Researcher: The target is a CCDC93 N-terminal domain-containing protein from Protostomia, possibly a single domain of it: DVKEDEDQNLKLQETIELLVASGFFRARIKGLSPFDKVVGGMVWCISVCSYDINVDLFFQENSTIGQKIALTEKIVNVLNLMKCPHRVDPHQIQGLDFIHIFPVVQWLVKKAIESRKDYEDENRSHALMHFNR

The starting design is an antibody Fv: VH: DVQLQESGPSLVKPSQTLSLTCSVTGDSITRGAWSWIRKFPGNRLEYMGYVYSSENLSYNPSLKSRISITRDTSKNQYYLDLNSVTTEDTATYYCANSSLGYWGQGTLVTVSA VL: DIVLTQSPATLSVTPGNSVSLSCRASQSVDYLLHWYQQKSHESPRLLIKFVSQRVSGIPSRFSGSGSGTDFTLSINSVETEDFGMYFCQQLHGDNITFGGGTKLEIK

Here is the predicted structure of the unmutated complex.
Amino acid sequence: DVKEDEDQNLKLQETIELLVASGFFRARIKGLSPFDKVVGGMVWCISVCSYDINVDLFFQENSTIGQKIALTEKIVNVLNLMKCPHRVDPHQIQGLDFIHIFPVVQWLVKKAIESRKDYEDENRSHALMHFNR
Amino acid sequence: DVQLQESGPSLVKPSQTLSLTCSVTGDSITRGAWSWIRKFPGNRLEYMGYVYSSENLSYNPSLKSRISITRDTSKNQYYLDLNSVTTEDTATYYCANSSLGYWGQGTLVTVSA
Amino acid sequence: DIVLTQSPATLSVTPGNSVSLSCRASQSVDYLLHWYQQKSHESPRLLIKFVSQRVSGIPSRFSGSGSGTDFTLSINSVETEDFGMYFCQQLHGDNITFGGGTKLEIK
């Protein structure tokens, strides 16, 4: 049990590091729950990806049981729409099952970083054109 | 495949604590969140709450003062304790994962003097 | 809490015919509504997520529609294995709630 808790905490820290890399700096807030760090970060990464999604993802810290279940169910639906290659069920997100959720977070962070680089390159190119006039 | 099995007493006296066990096979209870649901006479269903780590759990606010959901990862079991029961707590109790995709068979608990 | 009212309470049907089961919410639940089936002496079974998304393994004769406050579960060409209770569930409000159920029985 002590070794299992250490493995879970290591995976949580690895997940936090990935989310911070994507731009989700709230993942380092000391008083924020693990659920709020991980799930808030997943919603953040989805929002950054500029995917046209007809599903409203509203994240709220310290949410109720129904809000947590509804949000995680919507996240799984969105992941399917984004064609995420990693299968995950809502209860695995609700329970922070890192065996199943860590590959999803890795994939989301990669997509989010790619989307931010594309946006930054586009804006920089446009700004340079504008100023060179 | 994942299977859940409820166990515990079928009769509890008013004012006592209702205590049930869910035994999980085919998956570790450390992987995911696990819940209790009950079905009253007359077919009304109520989501009672879930647990996912030793210190992280969510309860239906209407039960918050009376309910405790705990787990024992070494036995791959999780538990329901419902304090101060009345005849209105007579129901079939189900364990399930938190998203209700996998359910146990259910166990009828009658609260009667 | 959001109240889900299912109607009719009991629906009698001859196998082969089609039926529609109604679920009405006391306030909007957007698309956050699921449907469950419970056969006699069995546990509930998730049929449809988010109004219309069939769970893997659920026959195509089951479909769902609606939005906001009015939702319908349709069963085209009812089979004898379909008889039992059907419940709707909302996930929009602060608490998860279920409808009172519709019993589908043989006519």

With residues numbered sequentially along each chain, how does it sit?

Modeller: The structures and outcomes here are all computed predictions, not measurements. Heavy-chain Y47, Y50 and S58 gather around target I65, while light-chain L91 and I96 meet target I69 on the same helix. Heavy-chain Y52 lies against a second patch, target Q94, G95 and L96, and heavy-chain A33 makes a backbone hydrogen bond with target H91. Heavy-chain T30 and T73 reach the target's N-terminal end.

Researcher: I'm curious whether the first step, heavy-chain G32N with light-chain H92M, leaves the target bound more firmly.

Modeller: Yes, more firmly in the prediction. The glycine only grazed the target, whereas asparagine rests against target H91 and hydrogen-bonds to it. Light-chain M92 gains a backbone hydrogen bond to target T64. The pose also shifts, so neither swap can take sole credit. Both enter the running best.

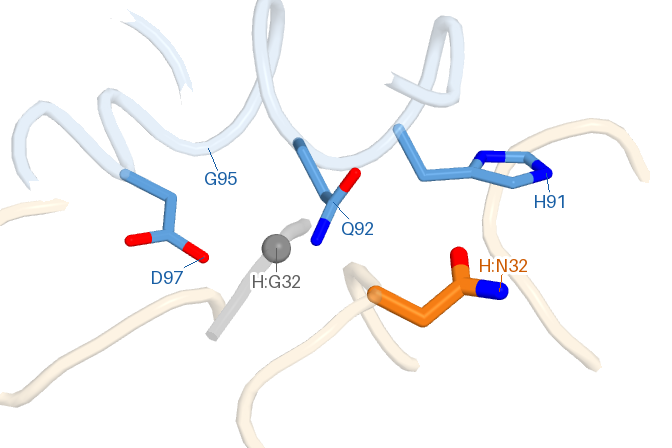
Heavy-chain G32N, old side chain gray and new orange, with target H91, Q92, G95 and D97 in blue. Only one of the repeated predictions is pictured each time, with dashes for its possible hydrogen bonds; the text counts only contacts that most of the models share.

Researcher: Does heavy-chain S58Y undermine what the running best does well?

Modeller: No, it is predicted to keep pace. In the shifted pose, neither serine nor the larger tyrosine keeps a contact with the target. Serine stays.

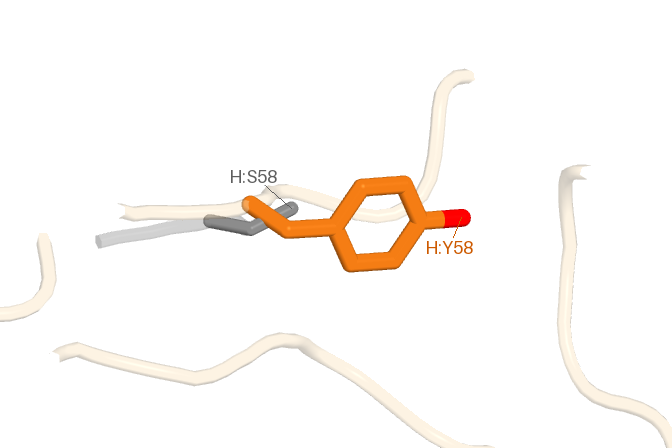
Heavy-chain S58Y, with no target residue near enough to draw.

Researcher: Would heavy-chain Y52S with S98E tighten or loosen the grip?

Modeller: Loosen it greatly, by prediction, so both are dropped. The variant has no reliable pose to interpret. Removing the ring from target Q94 and G95 could hurt, as could placing a charge near target I69, but this step cannot separate the two.

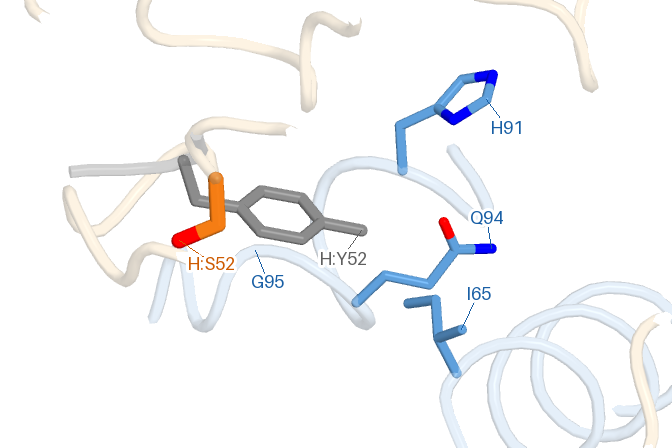
Heavy-chain Y52S, with the variant laid onto the earlier pose beside target I65, H91, Q94 and G95.

Researcher: Is light-chain M92S a gain-of-affinity swap?

Modeller: No, predicted affinity is about unchanged. Both residues hydrogen-bond to target T64 through their backbone, which probably explains why trading these side chains matters little. Methionine stays.

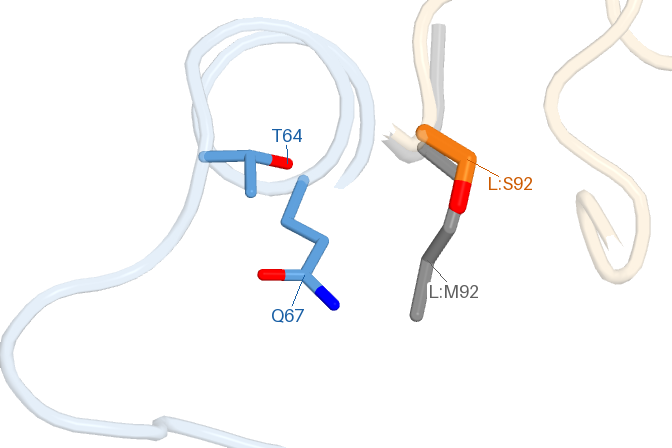
Light-chain M92S beside target T64 and Q67.

Researcher: Do heavy-chain S98M and G101D together leave the target more firmly bound?

Modeller: Yes, the modelled hold is firmer, and both carry forward. Serine only brushed the target, while methionine reaches target I65, a good nonpolar match. Heavy-chain 101 has no lasting contact before or after. That points toward methionine, although the gain belongs to the pair.

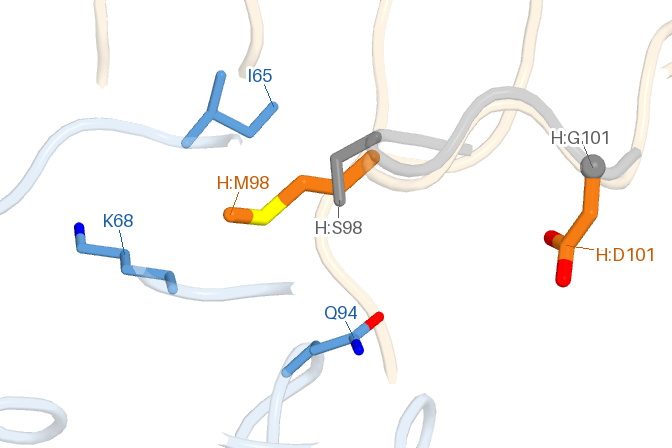
Heavy-chain S98M and G101D, with the old binder laid onto the new pose beside target I65, K68 and Q94.

Researcher: Does heavy-chain Y52Q undermine the running best?

Modeller: No, it builds on it in the prediction, and is kept. Tyrosine was by now leaning on target L96; the slimmer, more flexible glutamine meets both G95 and L96. Heavy-chain R31, E55 and S58 pick up target I99, P34 and I65 respectively, while the light chain gives up contacts with target A70 and G66. Glutamine may let the heavy chain settle more snugly.

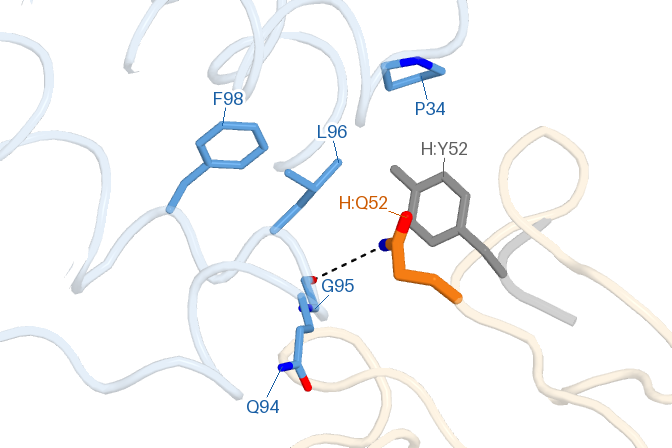
Heavy-chain Y52Q among target P34, Q94, G95, L96 and F98.

Researcher: Would heavy-chain T30S tighten or loosen the grip?

Modeller: Neither, the prediction suggests. Both residues carry a hydroxyl and hydrogen-bond to target E4, so threonine's methyl seems dispensable. Contacts with target Q94 and E73 lapse elsewhere without evident net cost. Threonine remains.

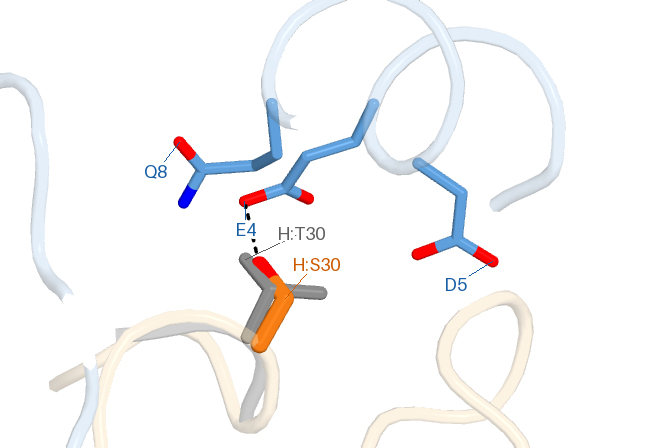
Heavy-chain T30S near target E4, D5 and Q8.

Researcher: Is heavy-chain S99R with light-chain Y31Q a gain-of-affinity step?

Modeller: No, it reduces predicted affinity, and neither is kept. Serine touched target I69 and hydrogen-bonded to Q94. Arginine instead forms a salt bridge with target E73 and lies against P90, H91 and Q94. However, light-chain 31 loses its hydrogen bond to target K74, heavy-chain M98 leaves target I65, and light-chain K49 leaves target E73. Those losses may outweigh the new charge pairing.

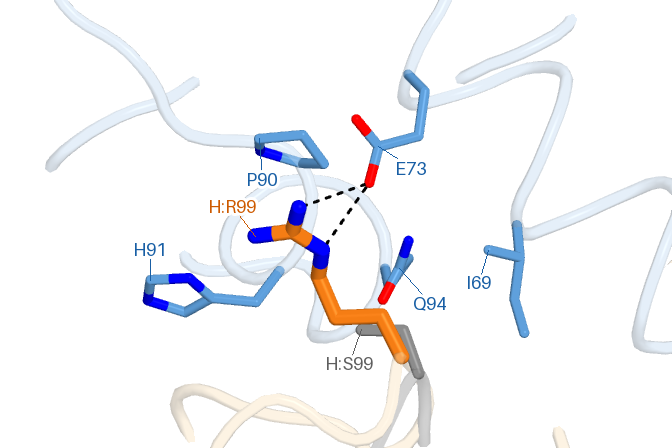
Heavy-chain S99R with target I69, E73, P90, H91 and Q94.

Researcher: I'm curious whether heavy-chain D101F with light-chain L32D holds the target more firmly.

Modeller: No, about as firmly, as modelled. Light-chain 32 goes from skimming target A70 to a salt bridge with target K74, while heavy-chain 101 loses its faint touch on target H91. Heavy-chain M98 again slips off target I65, so gains and losses may cancel. The running best stands.

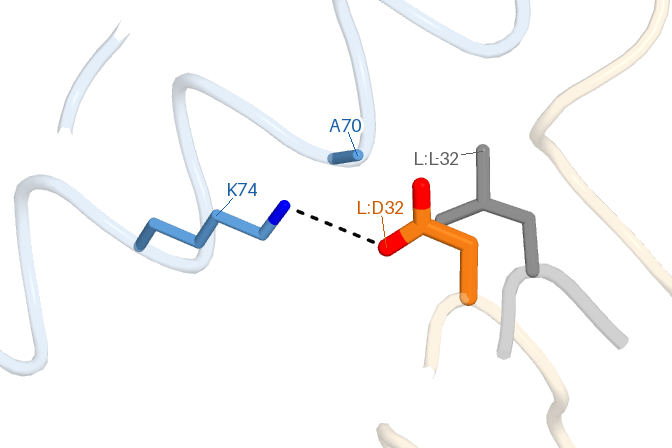
Light-chain L32D beside target A70 and K74.

Researcher: Does heavy-chain D101S with light-chain I96V undermine what already works?

Modeller: No, it keeps pace in the prediction. Valine is shorter but still branched and nonpolar, and still reaches target I65. The new serine finds no stable partner. Elsewhere, heavy-chain N56 gains target F35 and heavy-chain S99 loses its hydrogen bond to target Q94. Neither swap is adopted.

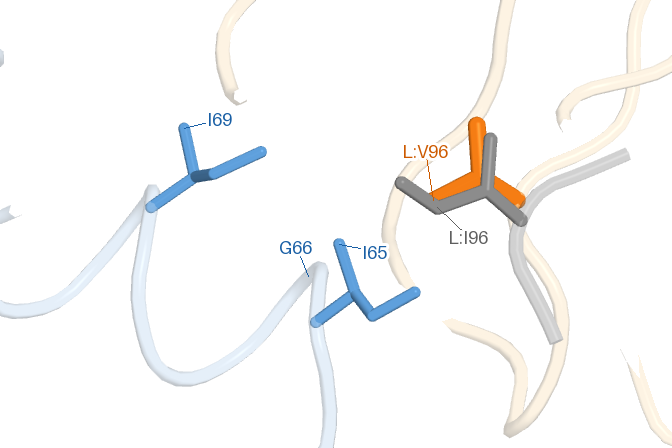
Light-chain I96V beside target I65, G66 and I69.

Researcher: Would heavy-chain N32F tighten or loosen the hold?

Modeller: Likely neither, by prediction. A hydrogen bond to target H91 gives way to a ring resting against it, suggesting that this histidine accepts either kind of partner. Contacts with target I99 and I65 drop away elsewhere. Asparagine stays.

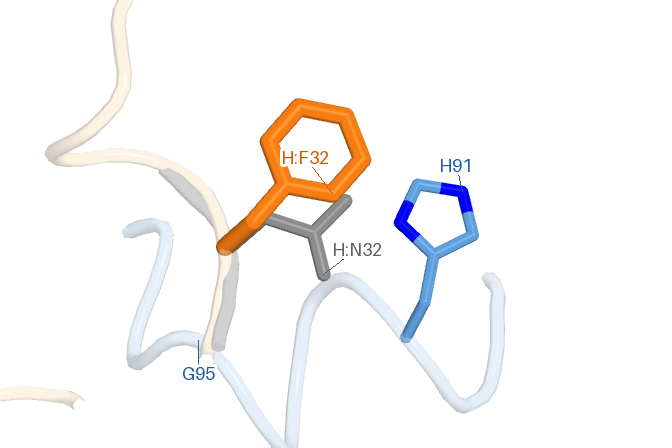
Heavy-chain N32F near target H91 and G95.

Researcher: Is heavy-chain S58Y a gain-of-affinity swap on the present running best?

Modeller: Yes, predicted affinity improves, and tyrosine is kept. When this swap was neutral, the position was out of contact. Now serine already touches target I65, and the ring offers a broader nonpolar surface there. The pose shifts too: heavy-chain R31 trades target D97 and I99 for a backbone hydrogen bond with Q92, heavy-chain N32 settles against target H91, and heavy-chain Y47 leaves target I65. The swaps adopted in between apparently change what tyrosine can do.

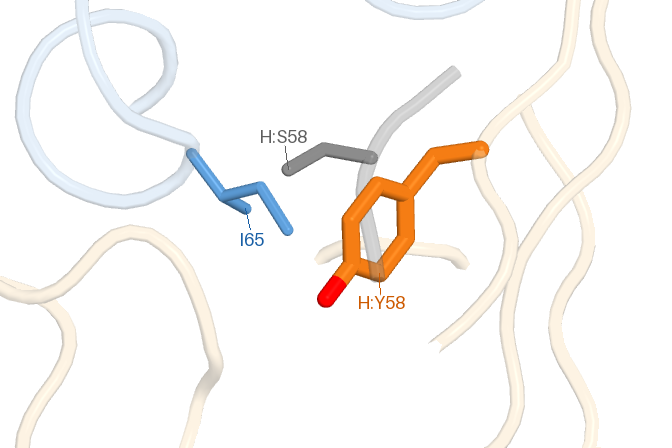
Heavy-chain S58Y beside target I65.

Researcher: Does heavy-chain M98E leave the target bound more firmly than that?

Modeller: No, far less firmly in the prediction, so methionine stays. It lay against target I65 and Q94, and glutamate retains only I65. Pressing a carboxylate against a nonpolar side chain probably strips away water without supplying a charged partner. Heavy-chain R31 also loses target Q92, and heavy-chain S53 loses target Q8.

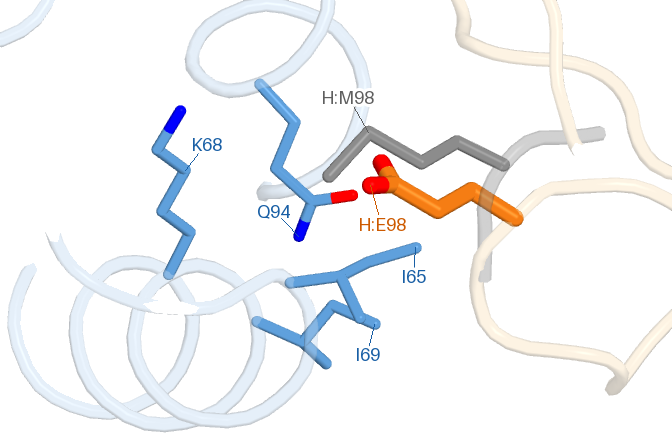
Heavy-chain M98E among target I65, K68, I69 and Q94.

Researcher: Do heavy-chain S54K and N56W undermine the running best?

Modeller: Yes, severely, as computed, and both are discarded. Serine hydrogen-bonded to target N9 and, through its backbone, to D5; lysine holds neither. Asparagine touched target L96, and tryptophan adds F35, K68 and Q94, yet heavy-chain contacts with target Q92 and H91 are lost. The missing hydrogen bonds, the added bulk or both could be responsible.

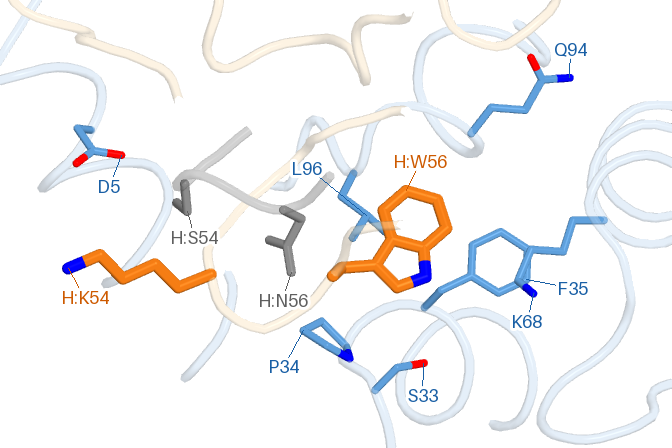
Heavy-chain N56W and S54K with target D5, S33, P34, F35, K68, Q94 and L96.

Researcher: Would heavy-chain Q52Y, restoring the original residue, tighten or loosen the grip?

Modeller: Loosen it sharply, the prediction says, so glutamine remains. It hydrogen-bonded to the backbone of target Q94 and lay along G95 and L96. Tyrosine still bonds to Q94 but misses L96, and the contacts of heavy-chain R31 with target Q92 and heavy-chain S53 with target Q8 disappear. Both directions of this swap favor glutamine, perhaps because the ring keeps neighboring residues from seating.

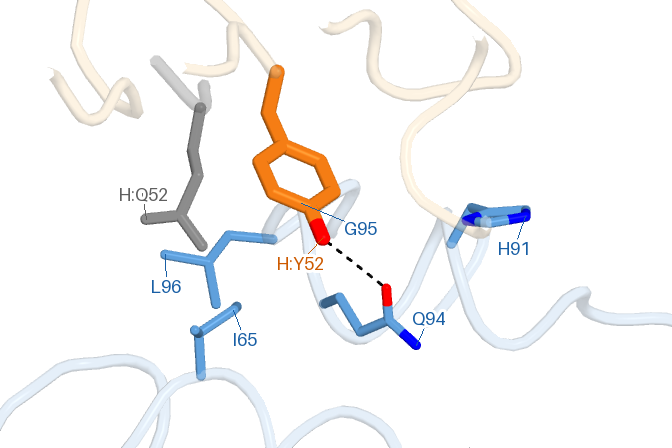
Heavy-chain Q52Y among target I65, H91, Q94, G95 and L96.

Researcher: Is heavy-chain Y58F a gain-of-affinity swap?

Modeller: No, computed affinity is essentially unchanged. Either ring rests on target I65, which suggests the hydroxyl adds little. Tyrosine stays.

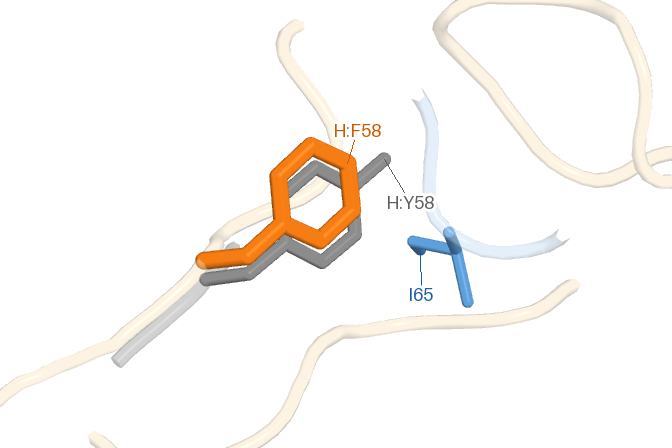
Heavy-chain Y58F beside target I65.

Researcher: I'm curious whether heavy-chain Y50S leaves the target more firmly bound.

Modeller: No, less firmly, as predicted, so tyrosine is retained. Its ring touched target I65, and serine seems too short to reach. The heavy chain also loses contacts with target Q92, G95 and Q8, so the ring may help position the wider interface.

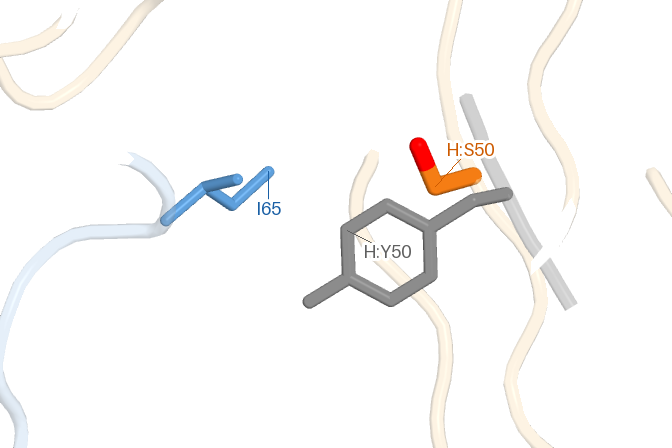
Heavy-chain Y50S beside target I65.

Researcher: Which design is best overall?

Modeller: The one carrying heavy-chain G32N, Y52Q, S58Y, S98M and G101D with light-chain H92M. It is predicted to be far better than the start, with a confidently modelled interface.

Its sequence is: VH: DVQLQESGPSLVKPSQTLSLTCSVTGDSITRNAWSWIRKFPGNRLEYMGYVQSSENLYYNPSLKSRISITRDTSKNQYYLDLNSVTTEDTATYYCANMSLDYWGQGTLVTVSA VL: DIVLTQSPATLSVTPGNSVSLSCRASQSVDYLLHWYQQKSHESPRLLIKFVSQRVSGIPSRFSGSGSGTDFTLSINSVETEDFGMYFCQQLMGDNITFGGGTKLEIK

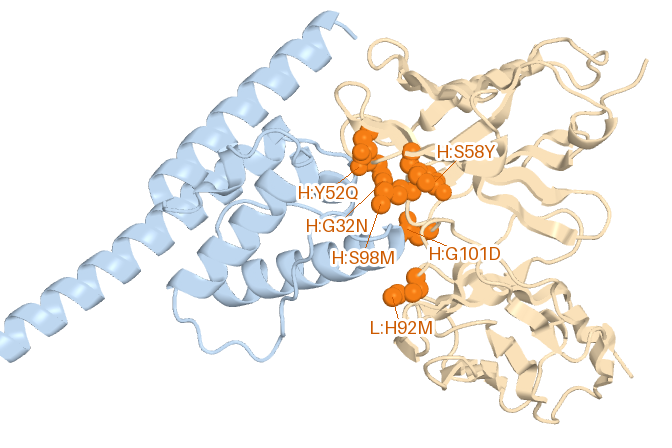
The whole final complex, target pale blue and binder pale orange, with side chains that differ from the start as orange spheres.

Researcher: What does this target want from a binder?

Modeller: The predictions favor a nonpolar surround for target I65: tyrosine at heavy-chain 50, tyrosine or phenylalanine at heavy-chain 58 once the pose brings it within reach, methionine at heavy-chain 98, and isoleucine or valine at light-chain 96.

Along target Q94 to L96, they favor glutamine at heavy-chain 52. Its small polar neighbors, heavy-chain S53, S54 and N56, span that patch and target D5, Q8 and N9, though their separate contributions are unresolved. Target H91 accepts an amide or an aromatic ring at heavy-chain 32, and serine serves about equally well at heavy-chain 30 and light-chain 92.

They disfavor glutamate at heavy-chain 98, serine at heavy-chain 50 and tyrosine at heavy-chain 52, as well as the pairs heavy-chain S54K with N56W and heavy-chain S99R with light-chain Y31Q. Extra salt bridges or bulk bring no predicted gain in the steps where they come at the expense of heavy-chain M98's contact with target I65 or the backbone bond to target Q92.